# Tuning a nanobody against D-alanine--poly(phosphoribitol) ligase subunit 2

The surface this nanobody covers is a patch of helices and connecting loop, with hydrophobic side chains next to several glutamates. It belongs to D-alanine--poly(phosphoribitol) ligase subunit 2 from Actinomycetes.

Target sequence: MTTTDVSWDAGFEQLLTSVLPRVTSPLDPALDLKAVGLDSMATIELLVRLEDQYDLEIPEGQLTGATFATPGALWAVLAAQRAGARA

Starting nanobody: QLQLVESGGGLVQPGGSLRLSCEASGFTVGTSSMGWYRQAPGKQRELVAFIFADGWALYADSVKGRFTISRDNAKNTVYLQMNSLRPEDTAIYYCAARVITGSGAKYYWGKGTPVTVSS

The predicted pose of the binder on its target:
């Protein structure tokens, strides 16, 4: 079993691949995003686009290097924020 | 009212240094993500440096090792220390902030401070 089948939708993968053109589907939740080109500009672009796409804001306490290290870590923060926003 | 006021720009020779300041009002710098962007004539505004509330700092590749972003929470101010300046660093430098308000995250910009690096 994999956590990717439960964790995220195709829109998340599409957004990541659009910011990181060397990355292809399917995304490995453990992929080292820095190693595939997530530099400082791309990190800020990704933040802005994710908040727009999912109509949410990530709390300042969750904006850390660990959050942007892998697709799994990033999605876990987004999913938690989506659950809290519905509450 | 939220405002960002940049200062510290000027004319400097290549190899010189400047320290830019961005004083914030209407919100607390220590709990917000803040950064510096720059725009040269005829070019798009580009990221220079960005610092998150936990201290994680990001830099454009072109300035890594030369520029340092920092903040002083007591003065509600963010700084950009610019060393080893080059002519290509010539631009208007803008302070930016991501601020969580009661209506969500909002992005604010200062009016900019010009930096000219020329012999």
């Amino acid at each position: 079993m994999t956590t990717t089948d439960v964790s995220w939708d195709a829109g998340f993968e599409q957004l990541l691949t659009s910011v990181l053109p060397r990355v292809t589907s399917p995304l490995d939740p453990a992929l080292d995003l820095k190693a595939v080109g997530l530099d400082s500009m791309a990190t800020i672009e990704l933040l802005v686009r994710l908040e727009d796409q999912y109509d949410l804001e990530i709390p300042e306490g969750q904006l850390t290097g660990a959050t942007f290290a892998t697709p799994g870590a990033l999605w876990a923060v987004l999913a938690a924020q989506r659950a809290g926003a519905r509450a | 009212q939220l405002q960002l006021v940049e200062s510290g720009g000027g004319l400097v020779q290549p190899g010189g240094s400047l320290r830019l300041s961005c004083e914030a009002s209407g919100f607390t710098v220590g709990t917000s993500s803040m950064g510096w962007y720059r725009q040269a004539p005829g070019k798009q505004r580009e990221l220079v440096a960005f610092i998150f509330a936990d201290g994680w700092a990001l830099y454009a590749d072109s300035v890594k090792g030369r520029f340092t972003i920092s903040r002083d929470n007591a003065k509600n101010t963010v700084y950009l220390q610019m060393n080893s300046l080059r002519p290509e660093d010539t631009a208007i430098y803008y302070c930016a902030a991501r601020v969580i308000t009661g209506s969500g995250a909002k992005y604010y910009w200062g009016k900019g401070t010009p930096v000219t690096v020329s012999s």

Numbering runs sequentially along each chain, without an antibody scheme. All structures and outcomes here are computed predictions, unverified by experiment.

## Round 1

For p.Trp56Ser/p.Gly104Tyr, the prediction is a large loss of affinity. In the binder's CDR2, Trp56 lies against target Leu63, Thr64, Gly65 and Phe68, while Gly104 in CDR3 only grazes target Glu57. The variant has no reliable bound position. Serine probably cannot cover what the indole covers, though the added tyrosine bulk may also hurt.

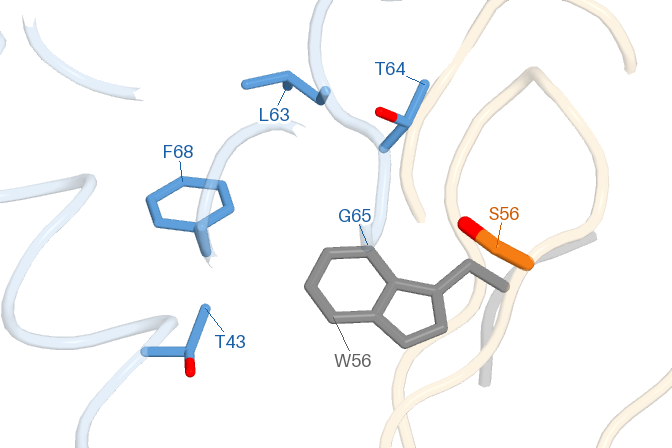
The p.Trp56Ser swap, old side chain gray and new one orange, with target Thr43, Leu63, Thr64, Gly65 and Phe68 in blue. Each close-up shows one of several predicted models, with close polar atoms joined by dashes; the description keeps to bonds found in a majority of the models.

## Round 2

With p.Ser33Lys/p.Ala105Tyr in place, the binder is predicted to fall far short of the best design so far, still the starting one. Binder Ser33 hydrogen-bonds to target Glu60 through both backbone and side chain, and binder Ala105 rests on target Glu57 with a backbone hydrogen bond. No convincing complex emerges, perhaps because the larger residues crowd these close approaches.

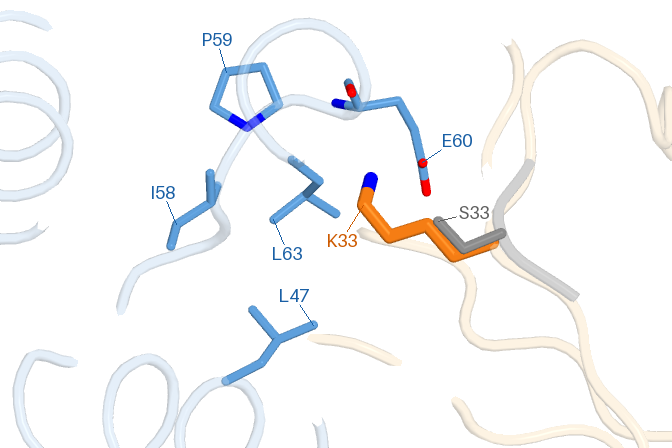
The p.Ser33Lys swap, overlaid on the earlier pose, near target Ile58, Pro59 and Glu60.

## Round 3

Modelling places p.Ser33His/p.Leu58His far below the best design so far. Binder Leu58 normally sits against target Ser40, Thr43 and Ile44, but this variant cannot be placed with confidence. A polar ring may suit that spot poorly, or the other histidine may disrupt the bonds to target Glu60.

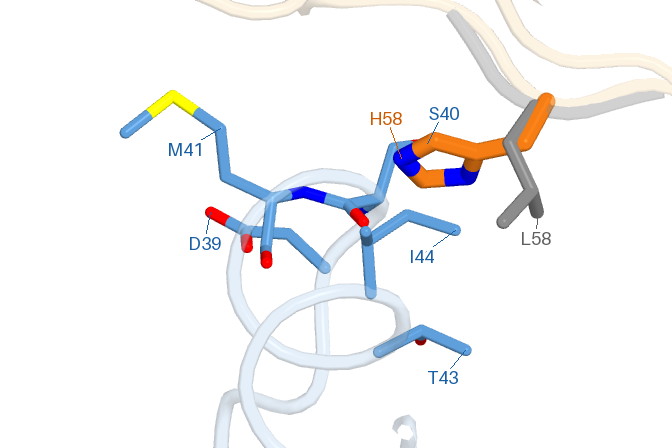
The p.Leu58His swap, overlaid on the earlier pose, near target Ser40, Thr43 and Ile44.

## Round 4

For p.Ser32Arg/p.Asp54Thr, the prediction is a gain of affinity. Binder position 32 only brushes target Glu60 either way. Binder Asp54 hardly reaches target Leu63 and Thr64, whereas Thr54 settles against target Gly61 and Thr64 and hydrogen-bonds to the Leu63 backbone. Binder Ala53 also gains contact with target Glu60, and binder Gly102 and Ser103 gain backbone hydrogen bonds to target Glu57.

The contacts point toward threonine, but both swaps shift the binder's charge in a direction that should suit an acidic surface, so neither gets sole credit. Both carry forward.

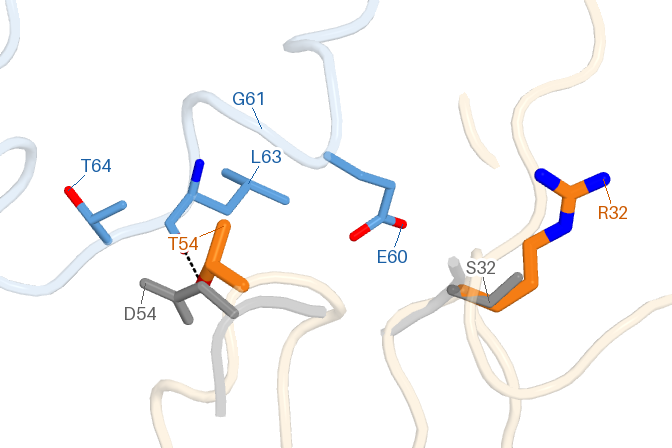
The p.Ser32Arg/p.Asp54Thr swaps with target Glu60, Gly61, Leu63 and Thr64.

## Round 5

With p.Ala53Ser/p.Trp56Phe, the binder is expected to do much worse than the best design so far. Binder Ala53 touches target Glu60, and binder Trp56 by now reaches target Thr43 as well as its earlier partners. The variant finds no dependable pose. Phenylalanine may be too small for the tryptophan's patch, although the serine could also be responsible.

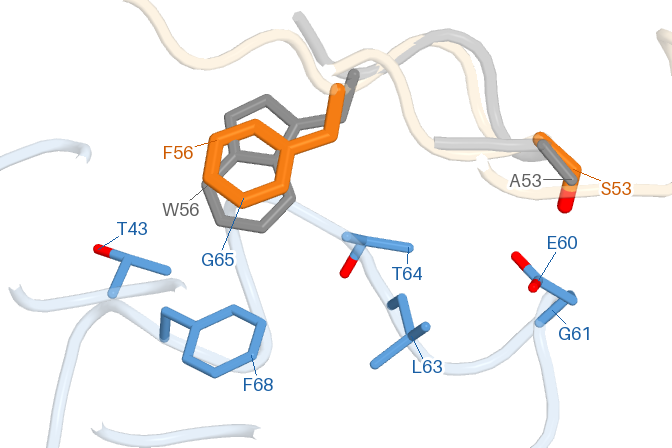
The p.Ala53Ser/p.Trp56Phe swaps with target Thr43, Glu60, Leu63 and Phe68.

## Round 6

Modelling places p.Arg32Asn above the best design so far. Like arginine, asparagine only skims target Glu60, and the differences appear elsewhere. Binder Ala53 gains a backbone hydrogen bond to target Glu60 and binder Ala105 leans on target Glu57 again, while binder Gly102, Ser103 and Gly104 lose their backbone bonds to that glutamate. The benefit may come indirectly from how the loops settle. Asn32 carries forward with Thr54.

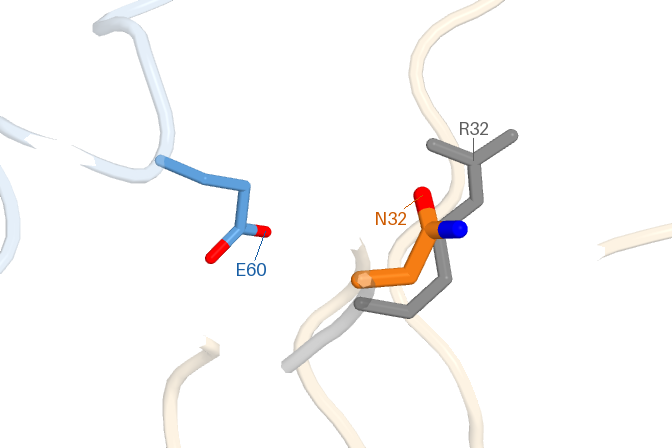
The p.Arg32Asn swap beside target Glu60.

## Round 7

The predicted outcome of p.Ala53Ser/p.Leu58Met is a large drop in affinity. Binder Ser53 keeps alanine's contacts with target Glu60 and adds a hydrogen bond, and binder Met58 meets target Ser40, Thr43 and Ile44 just as leucine does. The contacts don't explain the drop, but they show that an extra hydrogen bond is no guarantee of a better design.

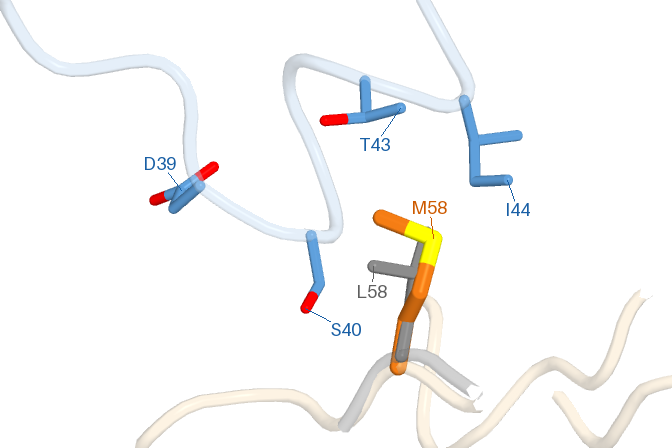
The p.Leu58Met swap with target Asp39, Ser40, Thr43 and Ile44.

## Round 8

With p.Phe52Met/p.Ala105Val in place, the binder is predicted to underperform the best design so far. Binder Phe52 spans target Ile44, Leu47 and Leu63, but methionine keeps only Leu63. Binder Val105 still touches target Glu57. Elsewhere, binder Arg98 picks up target Leu63, and binder Ala53 loses its backbone bond to target Glu60. Thinner hydrophobic coverage is a plausible cause, though valine's part isn't isolated.

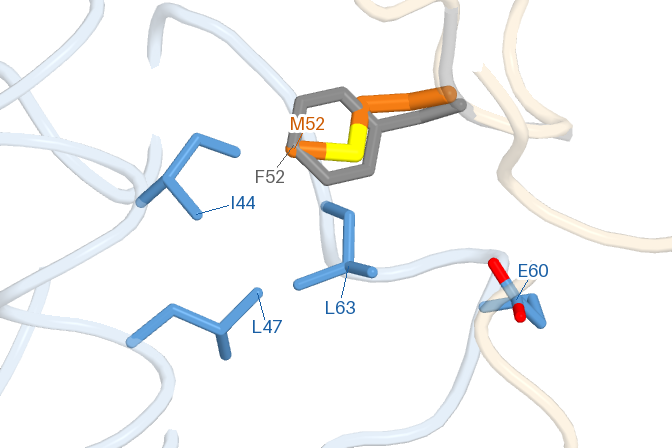
The p.Phe52Met swap with target Ile44, Leu47, Glu60 and Leu63.

## Round 9

Modelling puts p.Trp56Gln far below the best design so far. The indole covers target Thr43, Leu63, Thr64, Gly65 and Phe68, and with glutamine no trustworthy complex is found. This single swap isolates the position, and suggests that a flexible polar amide cannot stand in for a broad, flat ring system.

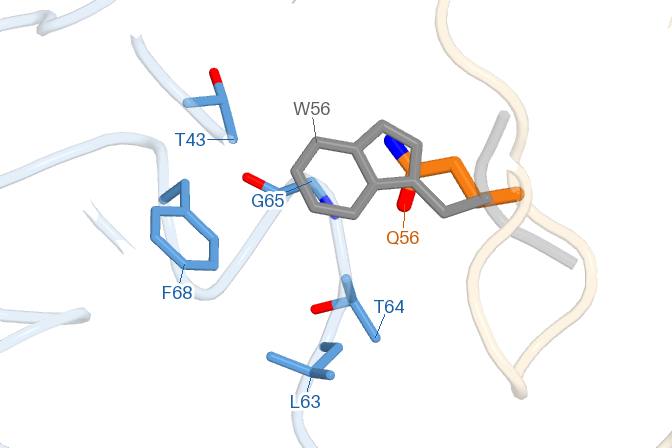
The p.Trp56Gln swap, overlaid on the earlier pose, near target Thr43, Leu63 and Phe68.

## Round 10

For p.Phe52Leu/p.Thr54Asp, the prediction is a steep loss of affinity. The swaps remove the binder's ring from target Ile44, Leu47 and Leu63, and its threonine from target Gly61, Thr64 and the Leu63 backbone. The binding mode becomes uncertain. Reduced packing and a negative charge restored near an acidic loop could each contribute.

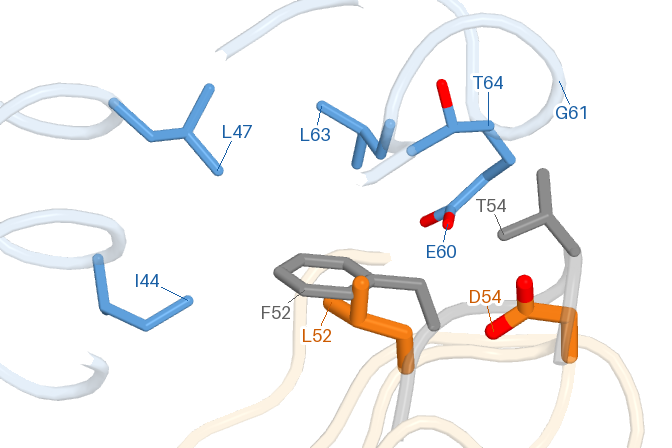
The p.Phe52Leu/p.Thr54Asp swaps with target Ile44, Leu47, Gly61, Leu63 and Thr64.

## Round 11

Carrying p.Phe52Leu/p.Trp56Phe, the binder is expected to trail the best design so far by a wide margin. Both original rings touch target Leu63, and together they stretch from target Ile44 to Phe68. Shrinking both leaves no reliable pose. Since the replacements are still hydrophobic, size and shape probably matter too.

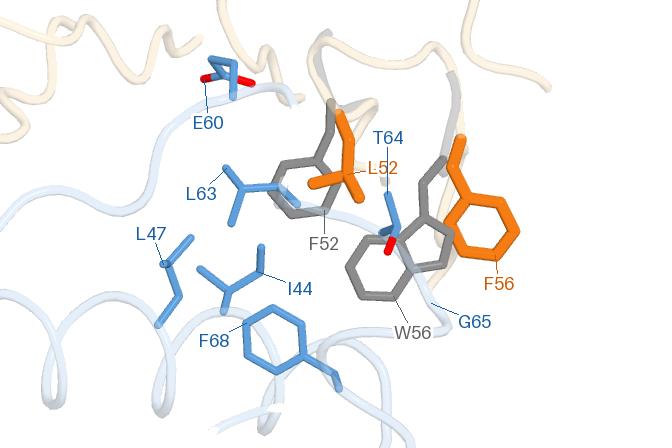
The p.Phe52Leu/p.Trp56Phe swaps, overlaid on the earlier pose, near target Ile44, Leu63 and Phe68.

## Round 12

Modelling ranks p.Arg98Gly far below the best design so far. Arg98, in the binder's CDR3, forms salt bridges with target Glu51 and Glu60 and hydrogen-bonds to the backbone of target Ile58. Glycine has no side chain to do this, and the variant fails to dock convincingly. Lost charge pairing is the likely reason, perhaps along with a looser loop.

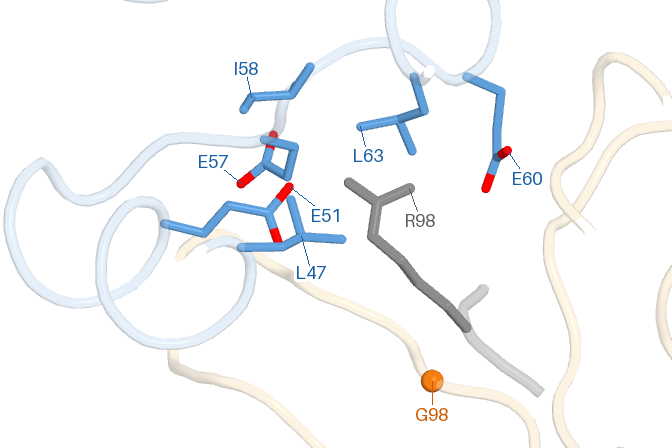
The p.Arg98Gly swap, overlaid on the earlier pose, near target Glu51, Ile58 and Glu60.

## Round 13

The predicted outcome of p.Tyr107Val is a large loss of affinity. Tyr107, in the binder's CDR3, rests on target Val48, whereas valine makes no lasting contact with the target. The short, branched side chain probably lacks the ring's reach.

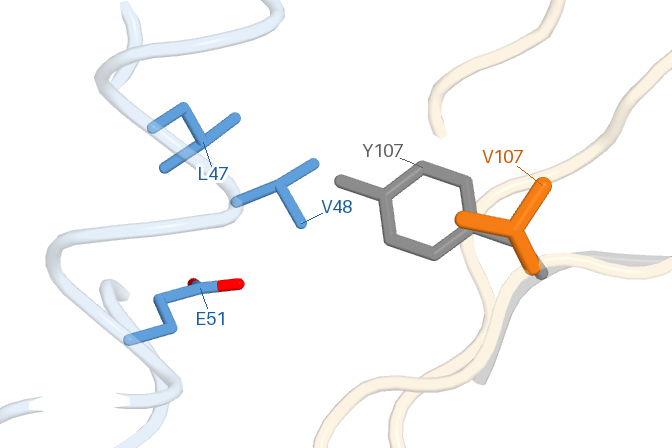
The p.Tyr107Val swap with target Leu47, Val48 and Glu51.

## Round 14

With p.Ala57Thr/p.Tyr107Phe in place, the binder is predicted to outperform the best design so far. Binder Phe107 keeps the contact with target Val48, so that contact evidently doesn't need the hydroxyl. Position 57 in CDR2 has no consistent target contact before or after. The contacts don't explain the gain or say which swap provides it. Both carry forward.

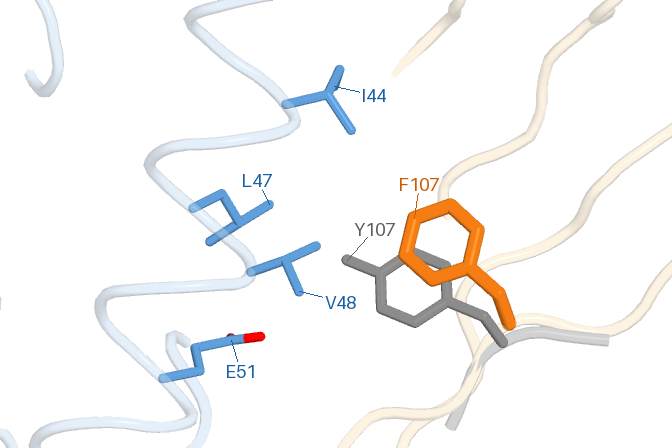
The p.Tyr107Phe swap with target Ile44, Leu47, Val48 and Glu51.

## Round 15

Modelling places p.Trp56Asn far below the best design so far. Without the indole against target Thr43, Leu63, Thr64, Gly65 and Phe68, no clear bound arrangement appears. Asparagine is presumably too small and polar, much like glutamine.

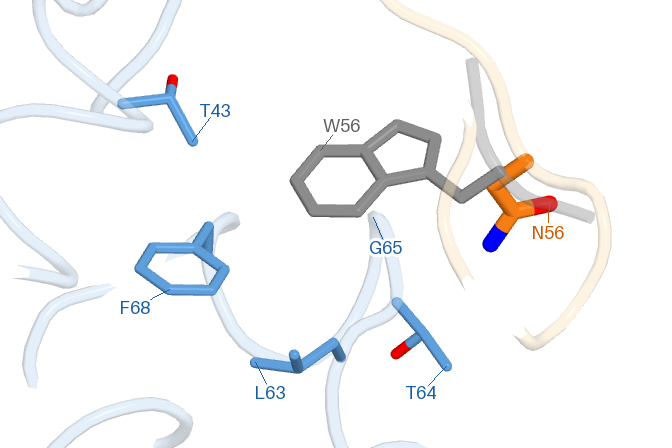
The p.Trp56Asn swap, overlaid on the earlier pose, near target Leu63, Thr64, Gly65 and Phe68.

## Round 16

For p.Trp56Gln/p.Ala105His, the prediction is a large fall in affinity. The swaps replace the same indole and the alanine that touches target Glu57, and the complex can no longer be modelled reliably. Glutamine alone does comparable harm in round 9, so little can be inferred about the histidine.

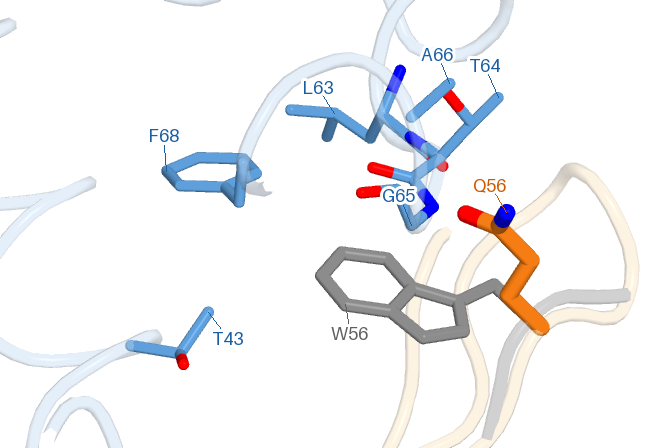
The p.Trp56Gln swap, overlaid on the earlier pose, near target Thr43, Leu63, Gly65 and Phe68.

## What this target wants

The best design overall comes from round 14. It differs from the start by p.Ser32Asn/p.Asp54Thr/p.Ala57Thr/p.Tyr107Phe and is predicted to bind far better.

Final sequence: QLQLVESGGGLVQPGGSLRLSCEASGFTVGTNSMGWYRQAPGKQRELVAFIFATGWTLYADSVKGRFTISRDNAKNTVYLQMNSLRPEDTAIYYCAARVITGSGAKFYWGKGTPVTVSS

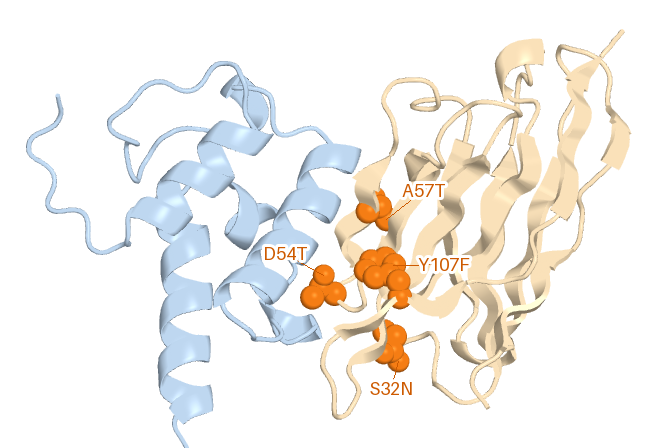
The whole final complex, target pale blue and binder pale orange, with side chains that differ from the start as orange spheres.

The predictions favor large aromatics over the target's hydrophobic patch: binder Trp56 against target Leu63 and Phe68, binder Phe52 across target Ile44 and Leu63, and a ring at binder position 107 reaching target Val48. Binder Leu47, Phe50 and Leu58 extend the packing over target Ser40, Met41, Thr43 and Ile44.

Along the acidic edge, they favor binder Arg98 between target Glu51 and Glu60, small residues at binder positions 33, 53 and 105, and a neutral Thr54 bonding to the target backbone. Of these, only Arg98 is tested alone. Binder position 32 does better as asparagine than as arginine, despite hardly touching the target.

The clearest things to avoid in the binder are polar replacements for Trp56, removing the Arg98 side chain and shortening position 107 to valine. Paired swaps also argue, less directly, against giving up the Phe52 ring, enlarging Ser33, replacing Ala53 or Leu58, or putting aspartate at position 54.